The target is a DUF488 family protein from the Terrabacteria group.

Target sequence: MTSTQVRVQRVYDTRRADGGARVLVDRVWPRGISKKDLHLDDWNSDVAPSSGLRKWYGHDPGKFAEFRRRYHAELREPNARQALERLLDQARDGVLVLLTATKDVEHSHAAVLADLLQR

Starting nanobody, numbered sequentially rather than by an antibody scheme: QVQLVETGGGLVQPGGSLRLSCTASGFIFNIYDMYWVRQAPGKGLEWLSEIGGLDGTTSYADSVKGRFTISRDNAKNTLYLQMNSLQPDDTAVYFCAKIKSLLGSRSPDDLYWGQGTQVTVSS

Structure prediction before any mutation:
Amino acid sequence: MTSTQVRVQRVYDTRRADGGARVLVDRVWPRGISKKDLHLDDWNSDVAPSSGLRKWYGHDPGKFAEFRRRYHAELREPNARQALERLLDQARDGVLVLLTATKDVEHSHAAVLADLLQR
Amino acid sequence: QVQLVETGGGLVQPGGSLRLSCTASGFIFNIYDMYWVRQAPGKGLEWLSEIGGLDGTTSYADSVKGRFTISRDNAKNTLYLQMNSLQPDDTAVYFCAKIKSLLGSRSPDDLYWGQGTQVTVSS
């Protein structure tokens, strides 16, 4: 029995874990962060929720269950499926760190992705 | 390595019911589309039903709509096919199948297959 370790971290947290792939999963590049400061292995913007879904959600914890359902539907679109396949490949070999600018990590799209990939 | 193991086949009288199970391992079950396919004696493969990963959307071949129900239990990594109103021409080997890639098709070459389970509908 082998489990993959998937972590979510804010881009503004400067602590870096040993090993693993670091993948930014936001659609838009974070404000105030240079590329060299982030130490990315990949920027996977196509896996992020649509702008419409993000605006509707507004990071309202009361909407999280419905957000997850709608985000799962978006992940079935061809470009998002391809992006999700890349994350699956990156998770296969050990630790995967999902990076996001989102403040409430626990109710973010990155948390939804981590739950999907951890299984 | 992907493993799919079908159970629940057997002999049943016309009009009867069976529930097939497919226990899956070696992959993250809830994100992949899963399928039931059958092969009657001397015939080719017949796609029966699909249940989508992530959203659980189902679809059925016309030959089984209203009689068969696909479902999945993600907590048990198990796919099901409830078969009602069985008739002799439902006699076949029934296969569970998993899409190989999230971008793949249900073409036989793009699926991982179980070993199959025999369903026989006879008086």
């Amino acid at each position: 029995m082998t489990s993959t370790q998937v972590r979510v971290q804010r881009v503004y947290d400067t602590r870096r874990a040993d090993g693993g792939a670091r993948v930014l999963v936001d659609r838009v590049w974070p404000r105030g962060i240079s590329k060299k400061d982030l130490h990315l292995d990949d920027w996977n913007s196509d896996v992020a929720p649509s702008s419409g879904l993000r605006k509707w959600y507004g990071h309202d914890p009361g909407k999280f269950a419905e957000f997850r359902r709608r985000y799962h539907a978006e992940l079935r679109e061809p470009n998002a499926r391809q992006a999700l396949e890349r994350l699956l490949d990156q998770a296969r070999d050990g630790v995967l760190v999902l990076l996001t600018a989102t403040k409430d990590v626990e109710h973010s799209h990155a948390a939804v992705l981590a739950d999907l990939l951890q299984r | 390595q992907v493993q799919l193991v079908e159970t629940g086949g057997g002999l049943v009288q016309p009009g009867g019911s069976l529930r097939l199970s497919c226990t899956a391992s070696g992959f993250i079950f809830n994100i992949y589309d899963m399928y039931w396919v059958r092969q009657a004696p001397g015939k080719g493969l017949e796609w029966l039903s699909e249940i989508g990963g992530l959203d659980g959307t189902t679809s059925y071949a016309d030959s089984v709509k209203g009689r068969f129900t696909i479902s999945r239990d993600n907590a048990k990594n198990t796919l099901y096919l409830q078969m009602n109103s069985l008739q002799p021409d439902d006699t076949a080997v029934y296969f569970c199948a998993k899409i190989k890639s999230l971008l793949g098709s249900r073409s036989p070459d793009d699926l991982y297959w179980g070993q199959g389970t025999q369903v026989t509908v006879s008086s």

Every structure and binding outcome here comes from computation rather than experiment.

The binder's Asp33 forms salt bridges with target Arg76 and Arg81, its Gly52 grazes Arg76, and its Leu103 rests against target Arg81 and Gln82. Does D33T+G52Q+L103F improve or worsen binding?

It worsens predicted binding greatly, leaving no reliable placement on the target. Losing the negative charge beside the arginines is a plausible cause, though either bulkier side chain could contribute. The starting design remains the parent sequence.

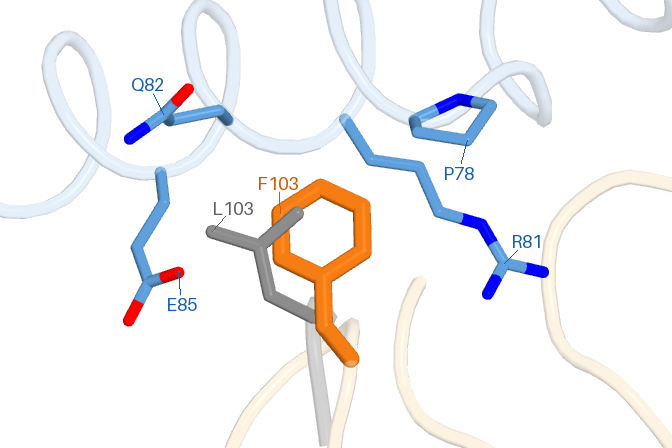
L103F is shown near target Pro78, Arg81, Gln82 and Glu85, with the old side chain gray, the new one orange and target residues blue. Each close-up shows one of several predicted models, with close polar atoms joined by dashes; some don't hold up in repeat predictions, and the text doesn't count them.

Next to Leu103, the binder's Leu102 touches target Leu84 and makes backbone hydrogen bonds with target Arg81 and Glu85. Is L102H+L103T a better binder, a worse binder, or equivalent?

A far worse binder in the prediction, with no dependable bound structure. Both CDR3 leucines become polar, which probably weakens their nonpolar fit against the target helix.

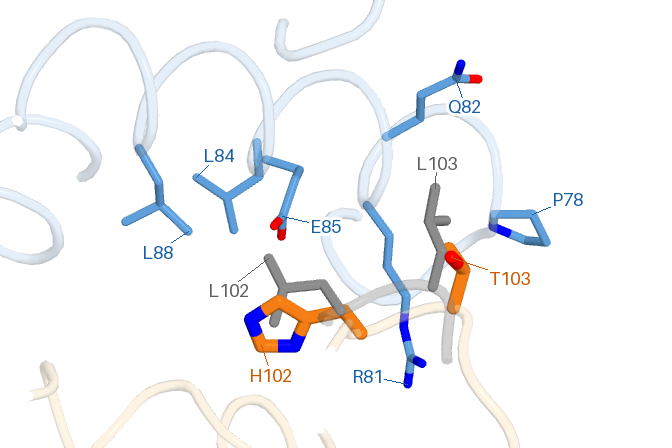
L102H+L103T is overlaid on the parent's pose beside target Arg81, Gln82, Leu84 and Glu85.

The binder's Ile31, in CDR1, contacts target Leu88, while its Leu102 lies against target Leu84. How does I31F+L102F alter the interaction?

The modelled interaction is sharply diminished, and the binder's position becomes uncertain. Phenylalanine is hydrophobic too, so shape or size seems to matter at one or both sites.

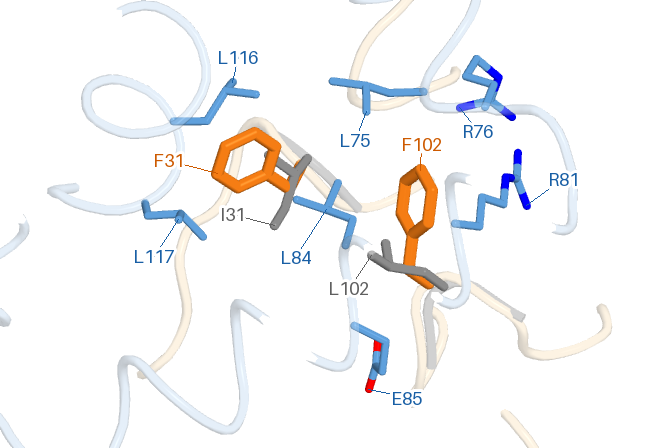
I31F+L102F is overlaid on the parent's pose near target Arg81, Leu84, Glu85 and Leu116.

In CDR2, the binder's Asp55 leans on target Arg76 and pairs with its charge, whereas Leu111 in CDR3 makes no lasting contact. Would D55E+L111I be a step backward?

No, it is a predicted step forward, and this variant becomes the parent sequence. Glu55 hydrogen-bonds to target His72, perhaps thanks to its longer reach. Target Arg76 loses its salt bridge with binder Asp33, and its backbone hydrogen bond moves from binder Gly53 to Leu54. The gain may reflect this rearrangement, but neither mutation is tested alone.

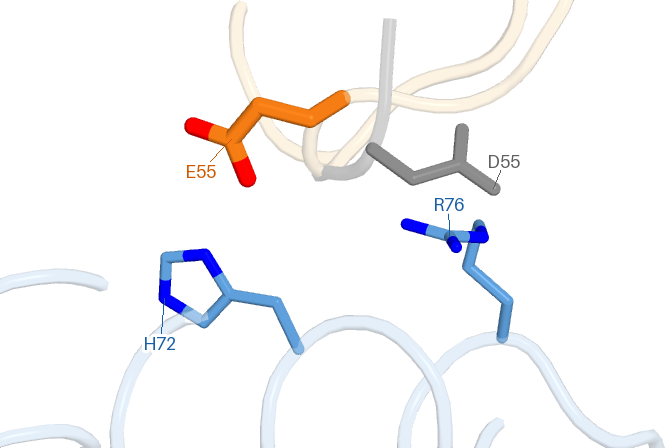
D55E is shown with target His72 and Arg76.

The binder's Asn30 only brushes target Leu116, and its Gly52 now has no consistent partner. How does N30I+G52R compare with the parent sequence?

It is predicted to outperform the parent, and both mutations carry forward. Ile30 settles against target Arg119, and Arg52 against target Arg76 despite their like charges. Arg76 also regains its contacts with binder Asp33, Gly53 and Glu55. In exchange, Asp33 lets go of target Arg81, and binder Leu54 loses target Leu75 and its hydrogen bond to Arg76. Added packing may outweigh the repulsion, since arginine offers a hydrocarbon stalk and a flat face as well as charge.

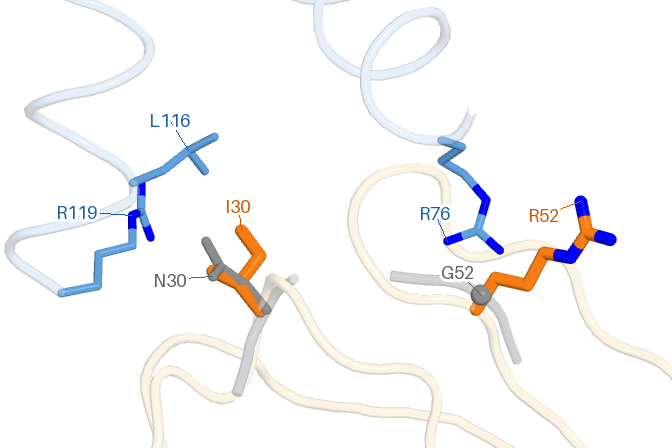
N30I+G52R is shown with target Arg76, Leu116 and Arg119.

The binder's Glu55 now lies against target Arg76 in a salt bridge, while its Gly56 and Ile99 have no regular target contact. After E55D+G56D+I99T, how well does it bind?

Better than before, by prediction, so this becomes the parent sequence. Asp55 still touches Arg76 but without the salt bridge, and neither Asp56 nor Thr99 engages the target. Binder Ile31 trades target Leu88 for Leu116 and gains a backbone hydrogen bond to target Arg81. That shift may help, as may extra negative charge near an arginine-rich surface; the mutated residues' own contacts do not explain the gain.

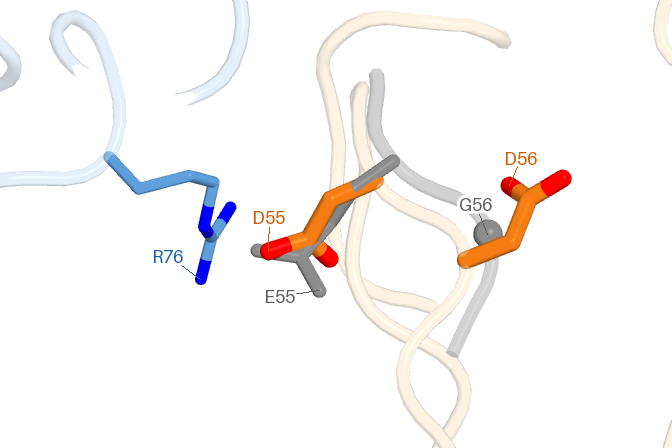
E55D+G56D is shown beside target Arg76.

The binder's Ile30 rests on target Arg119, and its Ser101 skims target Glu85. Can you tell whether I30T+S101D improves or worsens binding?

It worsens computed binding substantially, so the parent stays. Thr30 loses Arg119 and just reaches target Leu116, Asp101 remains at the edge of Glu85, and binder Ile31 recovers target Leu88. Lost packing, repulsion between the acids, or both could be responsible.

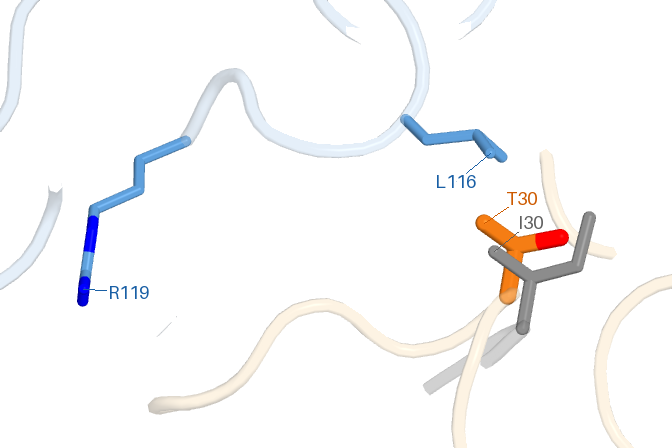
I30T is shown with target Leu116 and Arg119.

The binder's Arg52 sits against target Arg76, positive beside positive, and its Ser101 hardly meets target Glu85. Is R52E+S101Y better, worse, or equivalent?

It is a much worse binder in the prediction. Yet Glu52 and binder Asp55 both gain salt bridges to Arg76, Tyr101 presses against Glu85, and binder Leu103 reaches target Pro78. Binder Ile31 does lose target Leu116, but the contacts do not readily explain so large a drop. Added salt bridges are no guarantee of improvement.

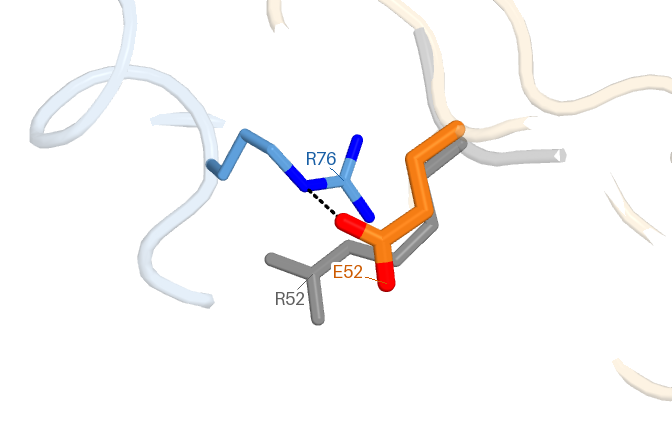
R52E is shown beside target Arg76.

The binder's Ile31 touches target Leu116, its Leu102 nestles among target Arg81, Leu84, Glu85 and Leu88, and both make backbone hydrogen bonds to Arg81. What does I31W+L102Q do to the interaction?

The predicted interaction is greatly diminished, and no trustworthy complex emerges. Tryptophan may be too large for its site, while glutamine puts a polar amide among the target's leucines.

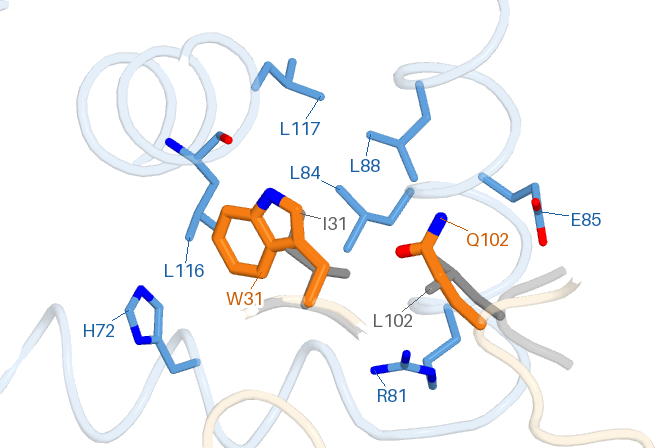
I31W+L102Q is overlaid on the parent's pose near target Arg81, Leu84, Leu88 and Leu116.

Take the same binder residues, Ile31 against target Leu116 and Leu102 against target Leu84 and Leu88. Would I31Q+L102M be a step backward?

Yes, predicted binding worsens severely, and the docking is unresolved. Methionine stays nonpolar but lacks leucine's branch, and glutamine makes position 31 polar. The results suggest a preference for branched hydrocarbons here, though the two effects cannot be separated.

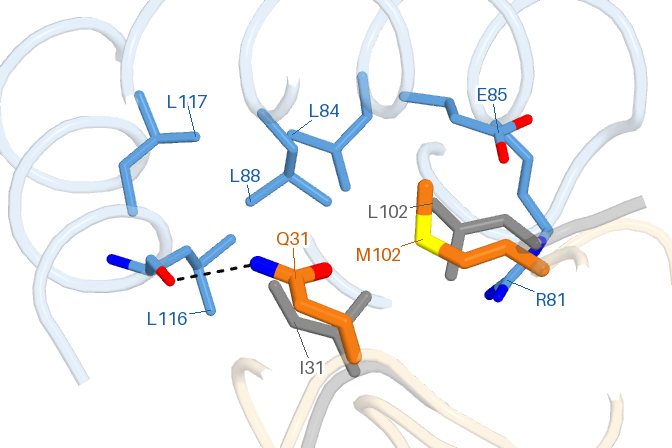
I31Q+L102M is shown with target Arg81, Leu84, Leu88 and Leu116.

The binder still has Arg52 alongside target Arg76 and Ser101 at the fringe of target Glu85. How does R52I+S101G measure up to the parent sequence?

It is expected to underperform by a wide margin, and its contacts cannot be read reliably. Isoleucine may fail to reproduce arginine's long, flat contact, and glycine could loosen the loop just before binder Leu102.

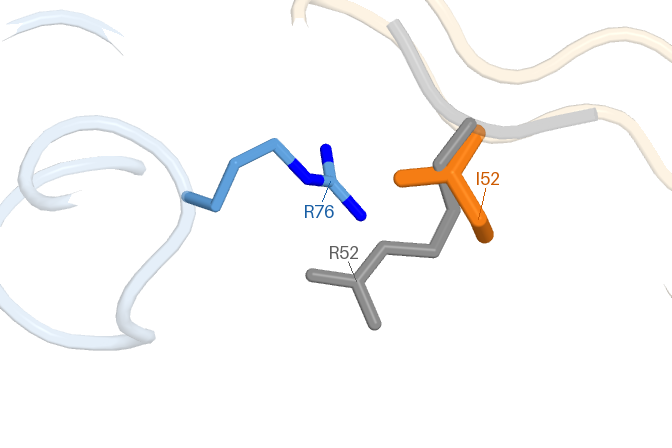
R52I is shown beside target Arg76.

The binder's Gly53 makes a backbone hydrogen bond to target Arg76, and its Leu54 fits against target His72, Leu75 and Leu116. After G53H+L54Q, how well does it bind?

Far less well, according to a prediction that finds no convincing arrangement. A histidine ring may crowd the backbone's close approach, and glutamine probably suits the largely nonpolar patch poorly.

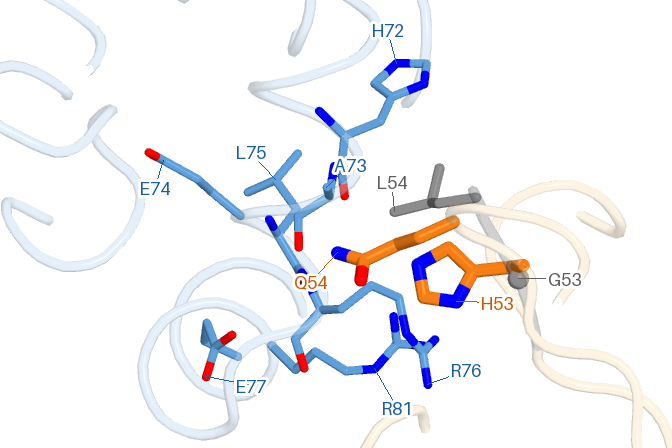
G53H+L54Q is overlaid on the parent's pose near target His72, Leu75 and Arg76.

The binder's Asp33 holds a salt bridge to target Arg76, while its Ser101 makes only glancing contact with target Glu85. Does D33Q+S101Y improve or worsen binding?

It worsens modelled binding markedly, with no well-defined binding mode. Neutral glutamine cannot keep the salt bridge, echoing the variant containing D33T, although the bulky tyrosine may share the blame.

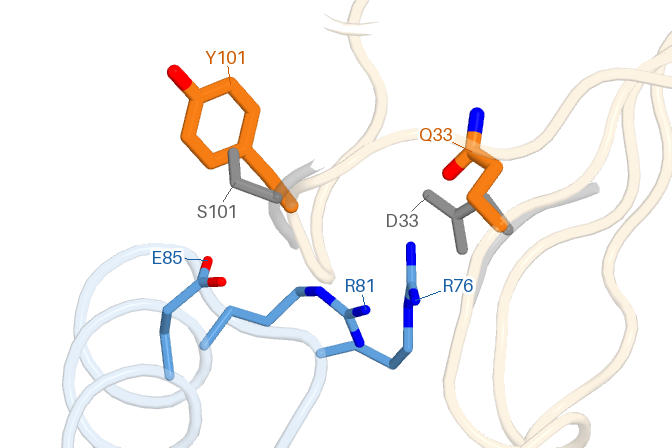
D33Q+S101Y is overlaid on the parent's pose near target Arg76, Arg81 and Glu85.

The binder's Arg52 contacts target Arg76, whereas its Ser105 and Asp109 in CDR3 have no persistent target partners. Does R52G+S105T+D109S make a better, worse, or equivalent binder?

A worse binder by prediction, though the drop is less severe than the preceding ones. Gly52 scarcely reaches Arg76, and binder Ile31 loses target Leu116. Salt bridges form from binder Asp33 to target Arg81 and from binder Asp55 to Arg76, apparently without compensating. This fits a packing role for Arg52, though the CDR3 mutations could act indirectly.

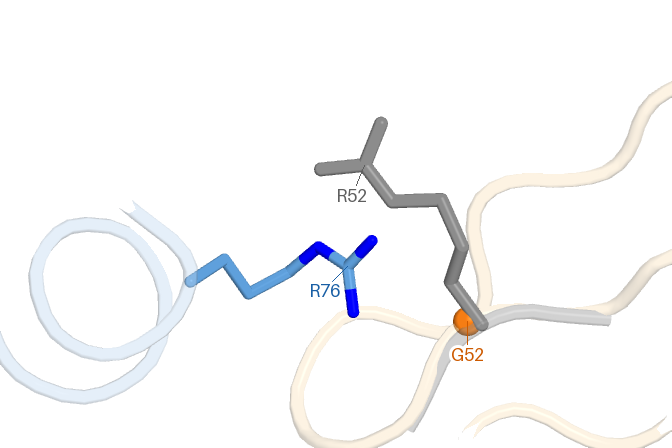
R52G is shown beside target Arg76.

The binder's Phe27 makes no sustained contact, its Ser101 grazes target Glu85, and its Leu102 lies among target Arg81, Leu84, Glu85 and Leu88. How does F27Q+S101Y+L102H alter the interaction?

The computed interaction is strongly diminished, leaving the bound geometry in doubt. Losing the leucine's nonpolar fit is a likely contributor, since every variant replacing Leu102 fares badly, although always alongside other mutations.

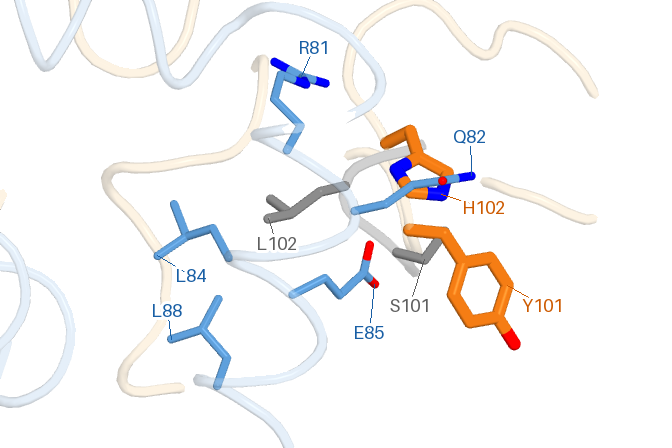
S101Y+L102H is shown with target Arg81, Leu84, Glu85 and Leu88.

The binder's Leu54 covers target His72, Leu75 and Leu116, while its Phe27 remains unengaged. Would F27D+L54T be a step backward?

Yes, predicted binding worsens greatly. The binder docks differently, with Asp27 forming a salt bridge to target Arg68 and Thr54 touching target Arg81. Small, polar threonine may be unable to hold leucine's patch, and the new charge pair may encourage the move.

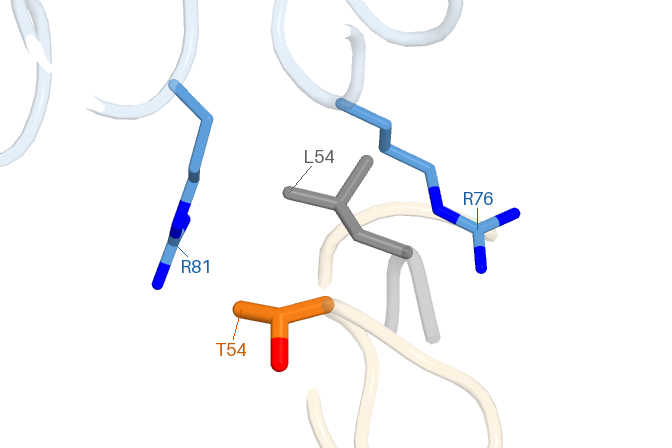
L54T is shown near target Arg76 and Arg81, with the parent laid onto the variant's pose.

The best design therefore comes from D55E+L111I, then N30I+G52R, then E55D+G56D+I99T. Position 55 returns to aspartate, leaving N30I+G52R+G56D+I99T+L111I overall. It is predicted to bind far better than the start, with moderate confidence in the modelled interface.

Final sequence: QVQLVETGGGLVQPGGSLRLSCTASGFIFIIYDMYWVRQAPGKGLEWLSEIRGLDDTTSYADSVKGRFTISRDNAKNTLYLQMNSLQPDDTAVYFCAKTKSLLGSRSPDDIYWGQGTQVTVSS

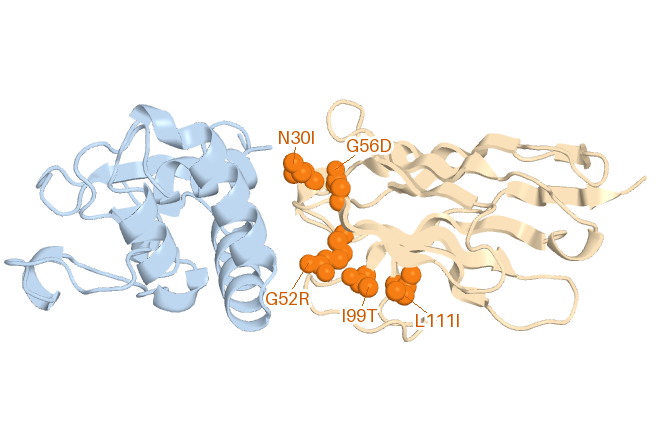
The final complex is shown with the target pale blue, the binder pale orange and side chains that differ from the start as orange spheres.

Against this target, the predictions favor branched nonpolar side chains on a mostly helical surface. Binder Leu102 fits among target Arg81, Leu84, Glu85 and Leu88, with binder Leu103 beside it on Arg81 and Gln82. Binder Leu54 covers target His72, Leu75 and Leu116, while binder Ile28, Ile30 and Ile31 share target Leu116, Leu117 and Arg119.

Around target Arg76, they favor a binder with negatively charged Asp33, a long Arg52 for packing, a small Gly53 offering its backbone, and an acidic residue at 55. They disfavor variants that neutralize Asp33, put aromatic or polar side chains at binder positions 31, 102 or 103, make position 54 polar, replace Ser101, or gain salt bridges at the expense of existing packing. Because mutations always come in groups, each of these preferences remains an inference.